# Side-chain swaps at a nanobody–thioesterase interface

The starting design is a nanobody (VHH) modelled against a PaaI family thioesterase from Phenylobacterium sp.

Target sequence: MTREEQLRAFLDRSPYLRFLGMTAGLAGDEVTSVLPFSPHLIGNTLQPSLHGGVIGAFLETTALAQLALTQPADRKPRTLDITIEYLRPGRALTTYARADLRKVGRRVANVQVEAWQETRSQPVAALRGHFILAED

Starting nanobody: ELQLVESGGGLVQAGGSLTVSCAASGRTSDIFLMGWSRQAPGKERELVAVITNSGTIKYADTVKGRFTISRDNAKNTLYLQMNSLKPEDTAMYYCAAVILGEEPKTYWGQGTQVTVSG

A model of the two together, with the target as the first chain:
């Protein structure tokens, strides 16, 4: 199974994929998550929790996707704890995210994720957290 | 660079059908996804449909069941088949493509006008 096939299989099983409308691609081993802009869903929705919840789910899924590629295909990383910082208002633009695997131990991983729109050095949100790499 | 050129727009009667096309040239092997957006006069640009290089497709709710996106990889051409057209589908239709790389970037075409008369 290729890296792209593993990523696609992970995303197809993700409960957030269909809800968010997100997708992801690979450059080497690095996952880039993409949330295409839908201005009528986000720009016309006056539900701040949906906006923040969308970004949060996007960040978490990105972390899980990147971790899944470091593990055997039958291992399913799970979130232990996360902290999300909302750094800038999200605009009506496509949003990208990438994970930085700070440490990947045998049972627990420490991951940071940033999401940005136009400029990677100016993220709109960031996640830090720990993830369980279930199994022996 | 990646270049996108739309074509196939025109005037069509309500209830009718029309296919618009987008020809891609340049860095076409780097394309991660392509899609269609539209902008009616006085309104914001809205996403219509996307298709990824793996074939995953998403539609806006307003066009689901009426529009079909497809891509011919041999010709590097994206299509949008629009059926059961309504006056509210009148807009400039823009092709877009995303290339991931180190700095992901969205490229836009110049647009093709679709006008639906009732």
């Amino acid at each position: 199974m290729t890296r792209e096939e593993q990523l696609r299989a992970f995303l197809d099983r993700s409960p957030y994929l269909r809800f968010l409308g997100m997708t992801a691609g690979l450059a080497g081993d690095e996952v880039t998550s993409v949330l295409p802009f839908s201005p009528h869903l986000i720009g016309n929705t006056l539900q701040p929790s949906l906006h923040g919840g969308v970004i949060g789910a996007f960040l978490e899924t990105t972390a899980l996707a990147q971790l899944a590629l470091t593990q055997p295909a039958d291992r399913k990383p799970r979130t232990l704890d996360i902290t999300i910082e909302y750094l800038r208002p999200g605009r009506a633009l496509t949003t990208y995210a990438r994970a930085d695997l700070r440490k990947v131990g045998r049972r627990v991983a420490n991951v940071q994720v940033e999401a940005w729109q136009e400029t990677r050095s100016q993220p709109v949100a960031a996640l830090r957290g720990h993830f369980i790499l279930a199994e022996d | 660079e990646l270049q996108l050129v739309e074509s196939g727009g025109g005037l069509v009667q309500a209830g009718g059908s029309l296919t618009v096309s987008c020809a891609a040239s340049g860095r076409t092997s780097d394309i991660f996804l392509m899609g269609w957006s539209r902008q009616a006069p006085g309104k914001e640009r809205e996403l219509v449909a996307v298709i990824t290089n793996s074939g995953t497709i998403k539609y806006a709710d307003t066009v689901k069941g009426r529009f079909t996106i497809s891509r011919d990889n041999a010709k590097n051409t994206l299509y949008l088949q629009m059926n059961s057209l309504k006056p509210e589908d009148t807009a400039m239709y823009y092709c877009a493509a995303v290339i991931l790389g180190e700095e992901p970037k969205t490229y836009w075409g110049q647009g093709t006008q679709v006008t639906v008369s009732g």

Numbering runs sequentially along each chain and follows no antibody scheme. Both the structures and the binding changes come from computational prediction, not measurement.

The nanobody sits across the target's strands and a neighbouring loop. F32 of CDR1 rests on target T23, A24, G25 and V34, and framework L47 lies against target F37 and S38. In CDR3, L100 covers target G25 and T32, while G101 and E102 make backbone hydrogen bonds to target R98. Further along that loop, P104 nestles against target Y96, R98 and W116, and T106 hydrogen-bonds to the same tyrosine.

Each mutant is compared with the current lead, the best design up to that point.

## 1. L33->Y + L100->D + K105->I

Computed binding goes down with L33->Y in CDR1 and L100->D + K105->I in CDR3. Binder L33 and K105 only graze the target, whereas L100 sits on target G25 and T32. Burying an aspartate there could be costly, but the mutant cannot be placed reliably and no swap is tested alone. The starting design remains the current lead.

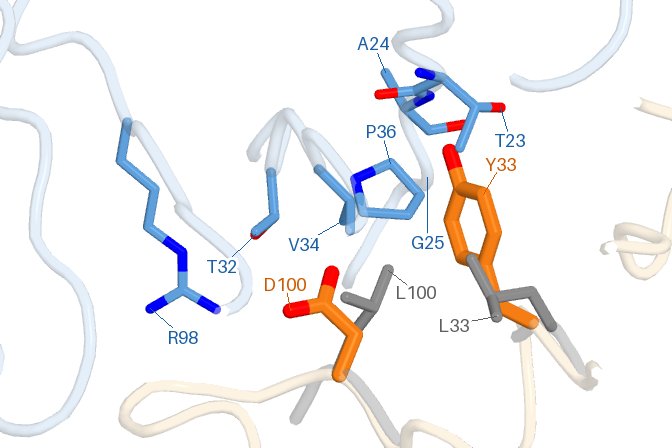
L100->D and L33->Y are overlaid on the earlier pose, with old side chains gray, new ones orange and target residues, including T23, G25, T32 and V34, blue. Each close-up shows one of several predicted models, with close polar atoms joined by dashes; the discussion ignores those that don't recur across predictions.

## 2. F32->Y + L100->Q + E102->N

Combining F32->Y in CDR1 with L100->Q + E102->N in CDR3 gives a predicted loss. In the lead, binder F32 and L100 meet over target G25, and binder E102 holds target R98 through a backbone bond. Added polarity may suit the patch around G25 poorly, though the mutant's position is too uncertain to show which swap matters.

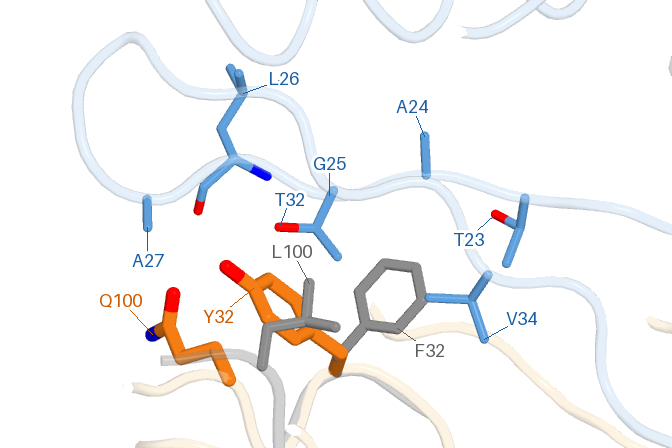
F32->Y and L100->Q are overlaid on the earlier pose beside target T23, A24, G25, T32 and V34.

## 3. P104->S

The CDR3 swap P104->S is predicted to destabilize the complex. Proline fits against target Y96, R98 and W116, while the serine mutant has no dependable pose. Proline offers aromatic neighbours a nonpolar ring and also restricts its own backbone, so serine plausibly sacrifices both packing and loop shape.

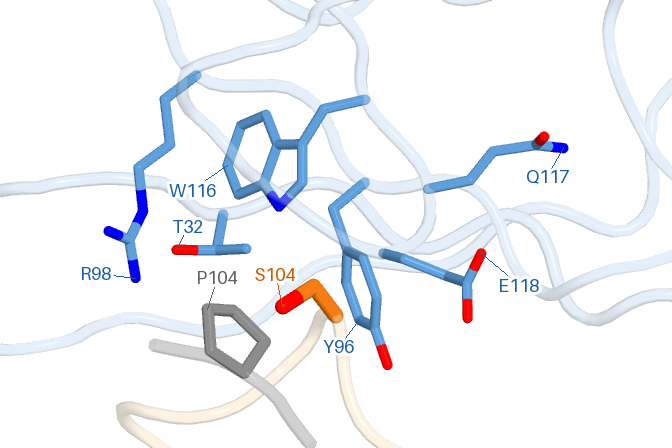
P104->S is overlaid on the earlier pose near target Y96, R98 and W116.

## 4. P104->F

At the same position, P104->F lowers computed binding. Phenylalanine could in principle stack with target Y96 or W116, yet no convincing arrangement emerges. Since a small polar residue and a large nonpolar one both fall short, proline's particular shape or rigidity is probably what counts.

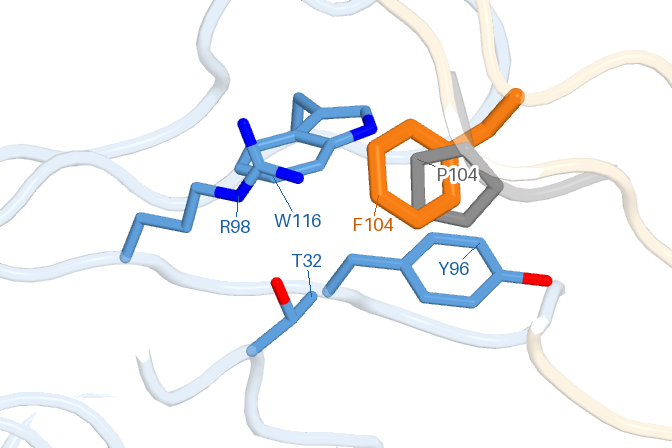
P104->F is shown with target T32, Y96, R98 and W116.

## 5. V98->I

V98->I, early in CDR3, brings a predicted gain and gives a new current lead. Valine just reaches target Y96, and isoleucine brushes both Y96 and V34. The extra carbon may help fill a nonpolar gap, although contacts this light explain the gain only partly.

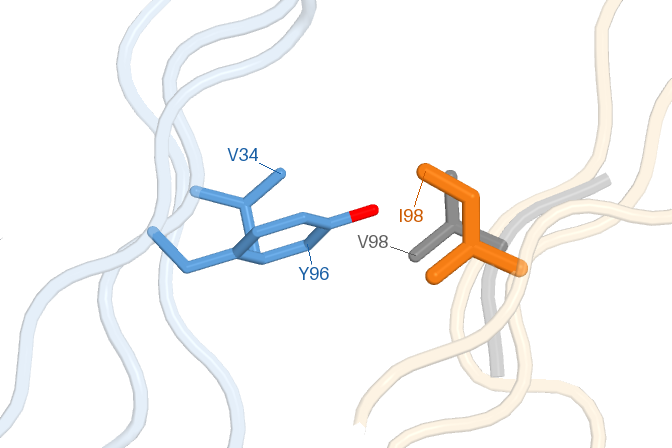
Binder V98->I is shown beside target V34 and Y96.

## 6. T52->R

With T52->R in CDR2, computed binding goes up sharply. Threonine rests against target T23, and arginine keeps that contact while adding a hydrogen bond to it. Elsewhere, binder L33 settles onto target P36 and F37, binder L47 picks up packing against F37, and binder F32 loses target V34. The gain may reflect both the new bond and closer seating on the target loop. R52 joins I98 in the current lead.

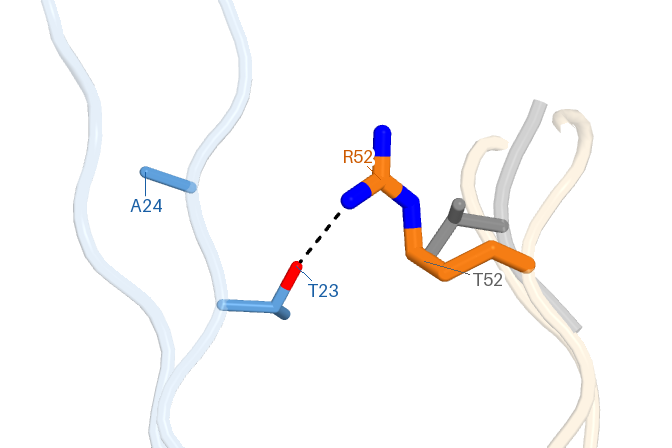
T52->R is shown next to target T23 and A24.

## 7. E103->G + K105->R

The CDR3 pair E103->G + K105->R produces a large predicted loss. Binder E103 only skims target R120, and binder K105 only skims target Y96, so the old contacts do not explain the drop, and the new ones cannot be assigned with confidence. Both swaps flank binder P104, and a flexible glycine might unsettle that turn, but the arginine could also be responsible.

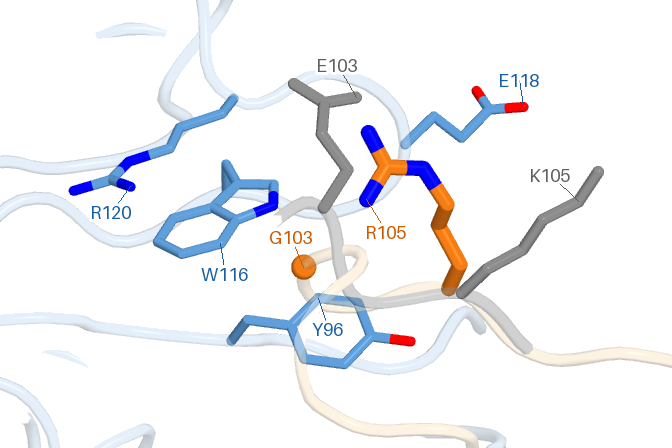
E103->G and K105->R are overlaid on the earlier pose with target Y96, W116, E118 and R120.

## 8. L33->Q + R52->T + K58->Y

L33->Q in CDR1, together with R52->T + K58->Y in CDR2, is predicted to stabilize the complex. Binder Q33 gives up leucine's packing on target P36 and F37 and hydrogen-bonds to target T23, while the restored T52 touches T23 without arginine's bond. Binder Y58 lies on target L20 and G21, replacing lysine's packing and backbone hydrogen bond at target R18.

The framework contacts shift too. Binder L47, V50 and A96 stop packing against target F37, but L47 gains a backbone-to-backbone bond with it and touches target P36, and binder E46 reaches target P39. Q33 may take over arginine's role at T23, though this mutant alone cannot divide the credit. All three swaps pass into the current lead.

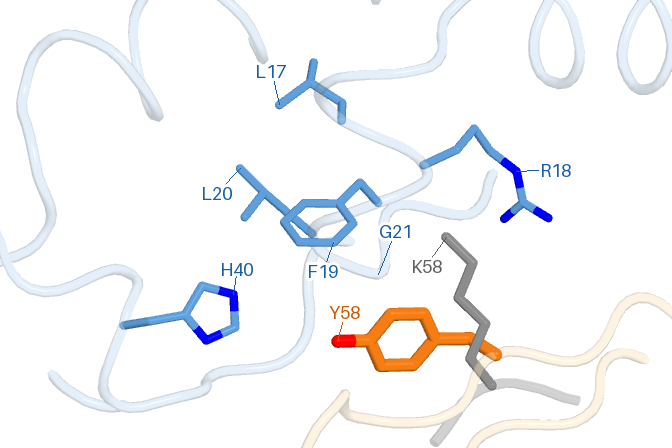
K58->Y is shown with target R18, F19, L20 and G21.

## 9. Y58->K

Computed binding falls when Y58->K restores the CDR2 lysine. In place of tyrosine's contact with target L20 and G21, lysine lies along G21 and T23 and brings its positive charge close to target R18. Binder F32 also loses target T23, and binder D61 loses target F19. This single reversal supports a contribution from tyrosine, probably because its ring covers the surface without charge repulsion. The lead keeps Y58.

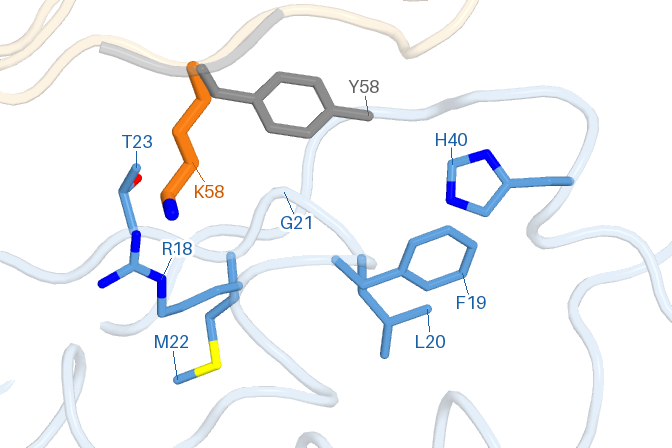
Y58->K is shown near target R18, L20, G21 and T23.

## 10. I98->M

The CDR3 swap I98->M leaves computed binding about the same. Methionine presses against target V34 and Y96, which isoleucine touches only lightly. Meanwhile, binder E46 and D61 lose their packing on target P39 and F19, and binder L47 loses its backbone bond to target F37. Better local filling seems to be offset by poorer seating elsewhere, and I98 stays.

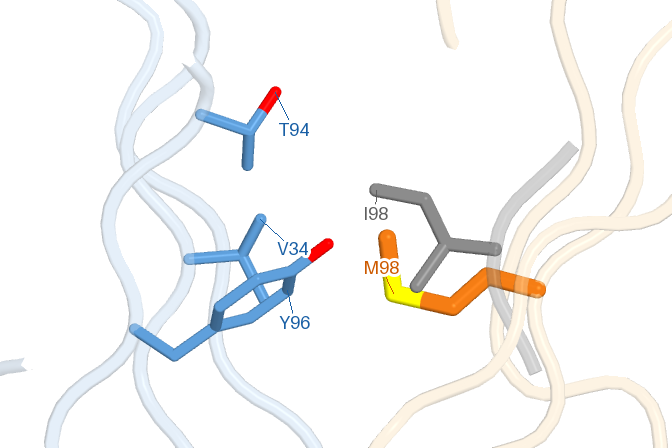
Binder I98->M is shown with target V34, T94 and Y96.

## 11. F32->I

F32->I in CDR1 is predicted to destabilize the complex severely. Phenylalanine spans target T23, A24 and G25, whereas isoleucine scarcely reaches G25. Alanine and glycine leave a strand's backbone fairly exposed, and a broad ring can lie across such a flat surface. A shorter, branched side chain apparently cannot, even though it is also hydrophobic.

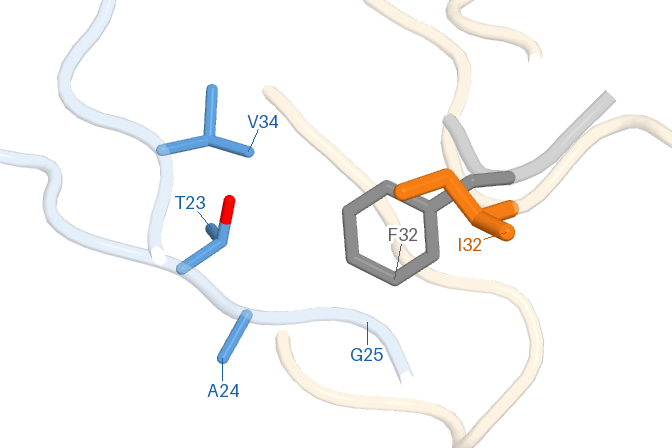
F32->I is shown over target T23, A24, G25 and V34.

## 12. Q33->R + T56->V

With Q33->R in CDR1 and T56->V in CDR2, computed binding drops steeply. In the lead, Q33 hydrogen-bonds to target T23 and T56 to target R8, while the mutant finds no reliable placement. Valine lacks threonine's hydroxyl, and arginine is longer than glutamine and charged. Either swap could therefore break a polar contact, and their effects cannot be separated.

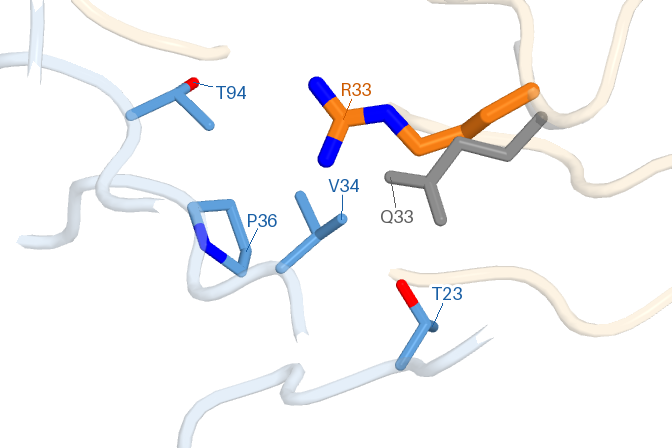
Q33->R is shown with target T23, V34, P36 and T94.

## 13. G101->M

G101->M, in the middle of CDR3, gives a predicted loss. Glycine's backbone bond to target R98 disappears, and methionine finds no lasting contact in return. New packing between binder P104 and target T32 does not compensate. Glycine can adopt backbone angles that other residues resist, which may be what allows the bond to form.

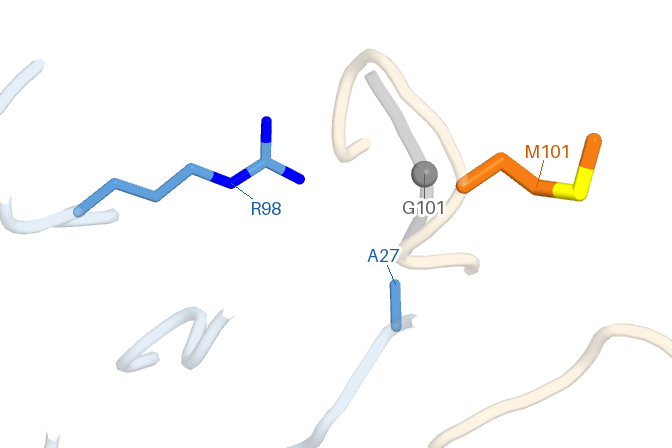
G101->M is shown near target A27 and R98.

## 14. Y58->L + L100->V + K105->R

Y58->L in CDR2, combined with L100->V + K105->R in CDR3, causes a large predicted loss. Two packing side chains shrink at once: binder Y58 on target L20 and G21, and binder L100 on target G25 and T32. Reduced coverage is a reasonable guess, but there is no trustworthy pose to confirm it. Nor can K105->R be excused, since it also appears in mutant 7.

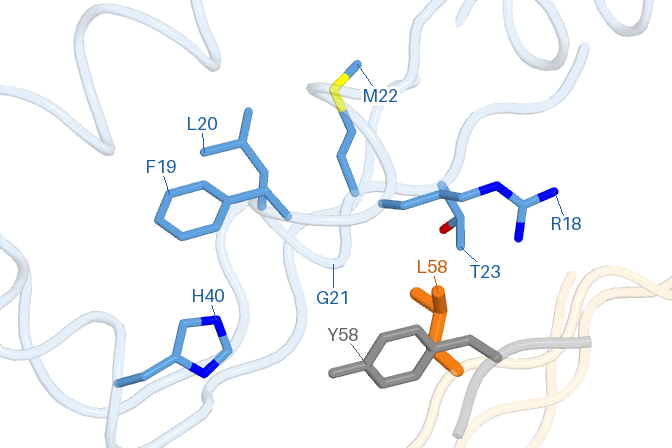
Y58->L is shown beside target R18, F19, L20 and G21.

## 15. Y58->W + T106->E

Pairing Y58->W in CDR2 with T106->E in CDR3 raises computed binding. Tryptophan keeps the packing on target L20 and G21 and adds hydrogen bonding to the backbone of target R18 and F19. Binder E106 bonds to target T94, where threonine bonded to target Y96. Binder Q33 also gains packing on target T23, while binder L47 loses its backbone bond to target F37.

Tryptophan's wide ring and NH donor appear well matched to the end of this target helix, although either swap could supply the gain. Both enter the current lead.

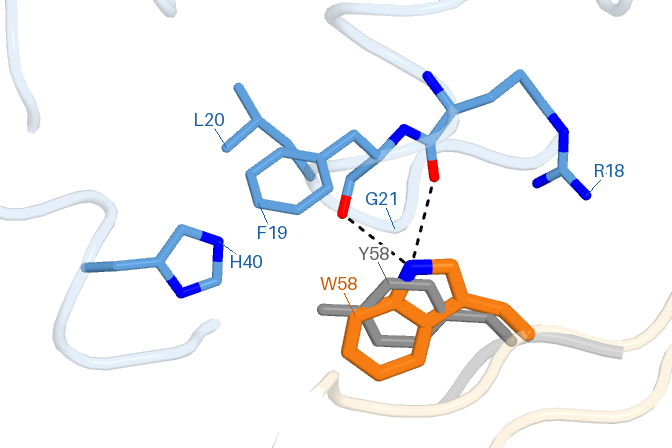
Y58->W is shown with target R18, F19, L20 and G21.

## 16. Q33->N

The CDR1 swap Q33->N is predicted to destabilize the complex. Glutamine both packs against target T23 and hydrogen-bonds to it, while asparagine makes only glancing contact with target T23 and V34. The two share an amide group but differ by one carbon, so reach is the likely explanation.

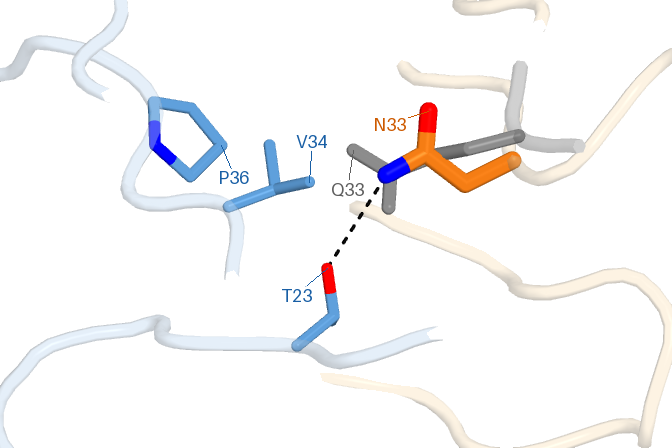
Q33->N is shown near target T23, V34 and P36.

## 17. E106->R

Reversing a CDR3 charge with E106->R sends computed binding down. Both residues hydrogen-bond to target T94, so that contact does not account for the difference. Binder Q33 loses its packing on target T23, which suggests that arginine's bulk or charge may disturb the fit indirectly. E106 is retained.

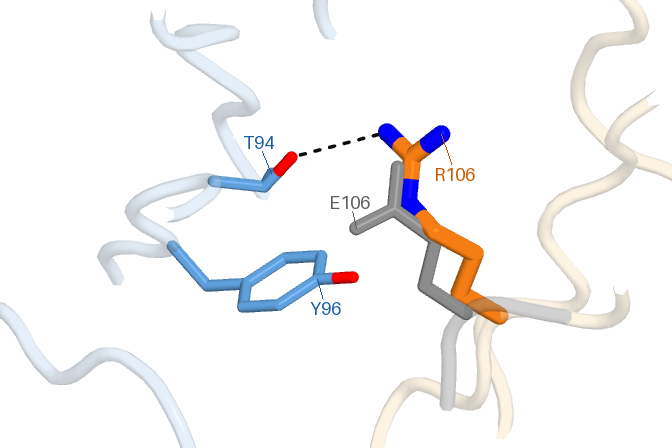
E106->R is shown beside target T94 and Y96.

## 18. T56->S

With T56->S in CDR2, computed binding is essentially unchanged. In the current lead, threonine is only just in contact with target R8, and serine forms a hydrogen bond to it. Such a bond may do little more than replace bonds to water. The lead keeps T56.

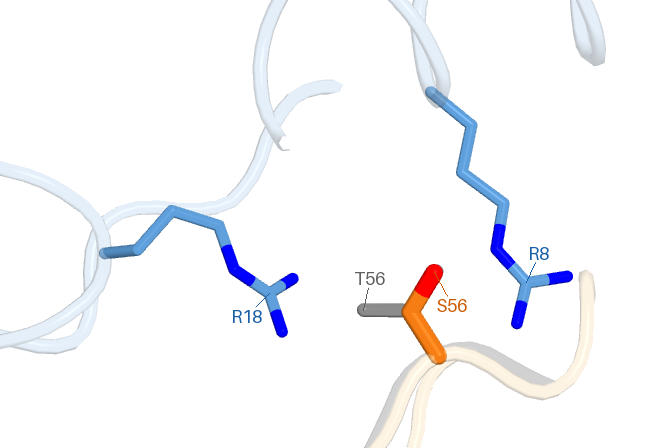
T56->S is shown with target R8 and R18.

## The resulting design and the target's preferences

The best design overall is mutant 15, which differs from the start by L33->Q + K58->W + V98->I + T106->E. It shows a large predicted gain over the start, and its interface is modelled with confidence.

Final nanobody: ELQLVESGGGLVQAGGSLTVSCAASGRTSDIFQMGWSRQAPGKERELVAVITNSGTIWYADTVKGRFTISRDNAKNTLYLQMNSLKPEDTAMYYCAAIILGEEPKEYWGQGTQVTVSG

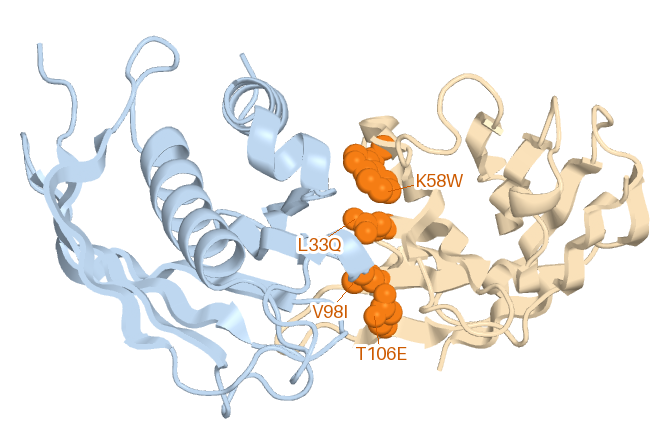
The whole final complex is shown with the target pale blue, the binder pale orange and the side chains that differ from the start as orange spheres.

The predictions favor aromatic rings at two binder positions: phenylalanine at 32, lying over target A24 and G25, and tryptophan or tyrosine at 58, covering target L20 and G21. They also favor a side chain long enough to hydrogen-bond to target T23, supplied by binder Q33 in the final design and by R52 in an earlier lead.

In CDR3, they favor keeping G101 for the backbone bond to target R98 and P104 against target Y96 and W116. Isoleucine or methionine suits binder position 98, and glutamate is preferred to arginine at 106. Binder L100 is probably worth keeping over target G25 and T32, although it is only ever changed alongside other residues. Framework E44, E46, L47 and D61 complete the modelled interface around target P39, P36, S38 and F19, but their preferences are untested.

The predictions argue against isoleucine at binder position 32, a shorter amide at 33, lysine at 58 near target R18, and replacing the glycine or proline of CDR3. An added contact is not enough by itself, as M98 and S56 show. The favored side chains appear to match their local surface while leaving the rest of the nanobody well seated.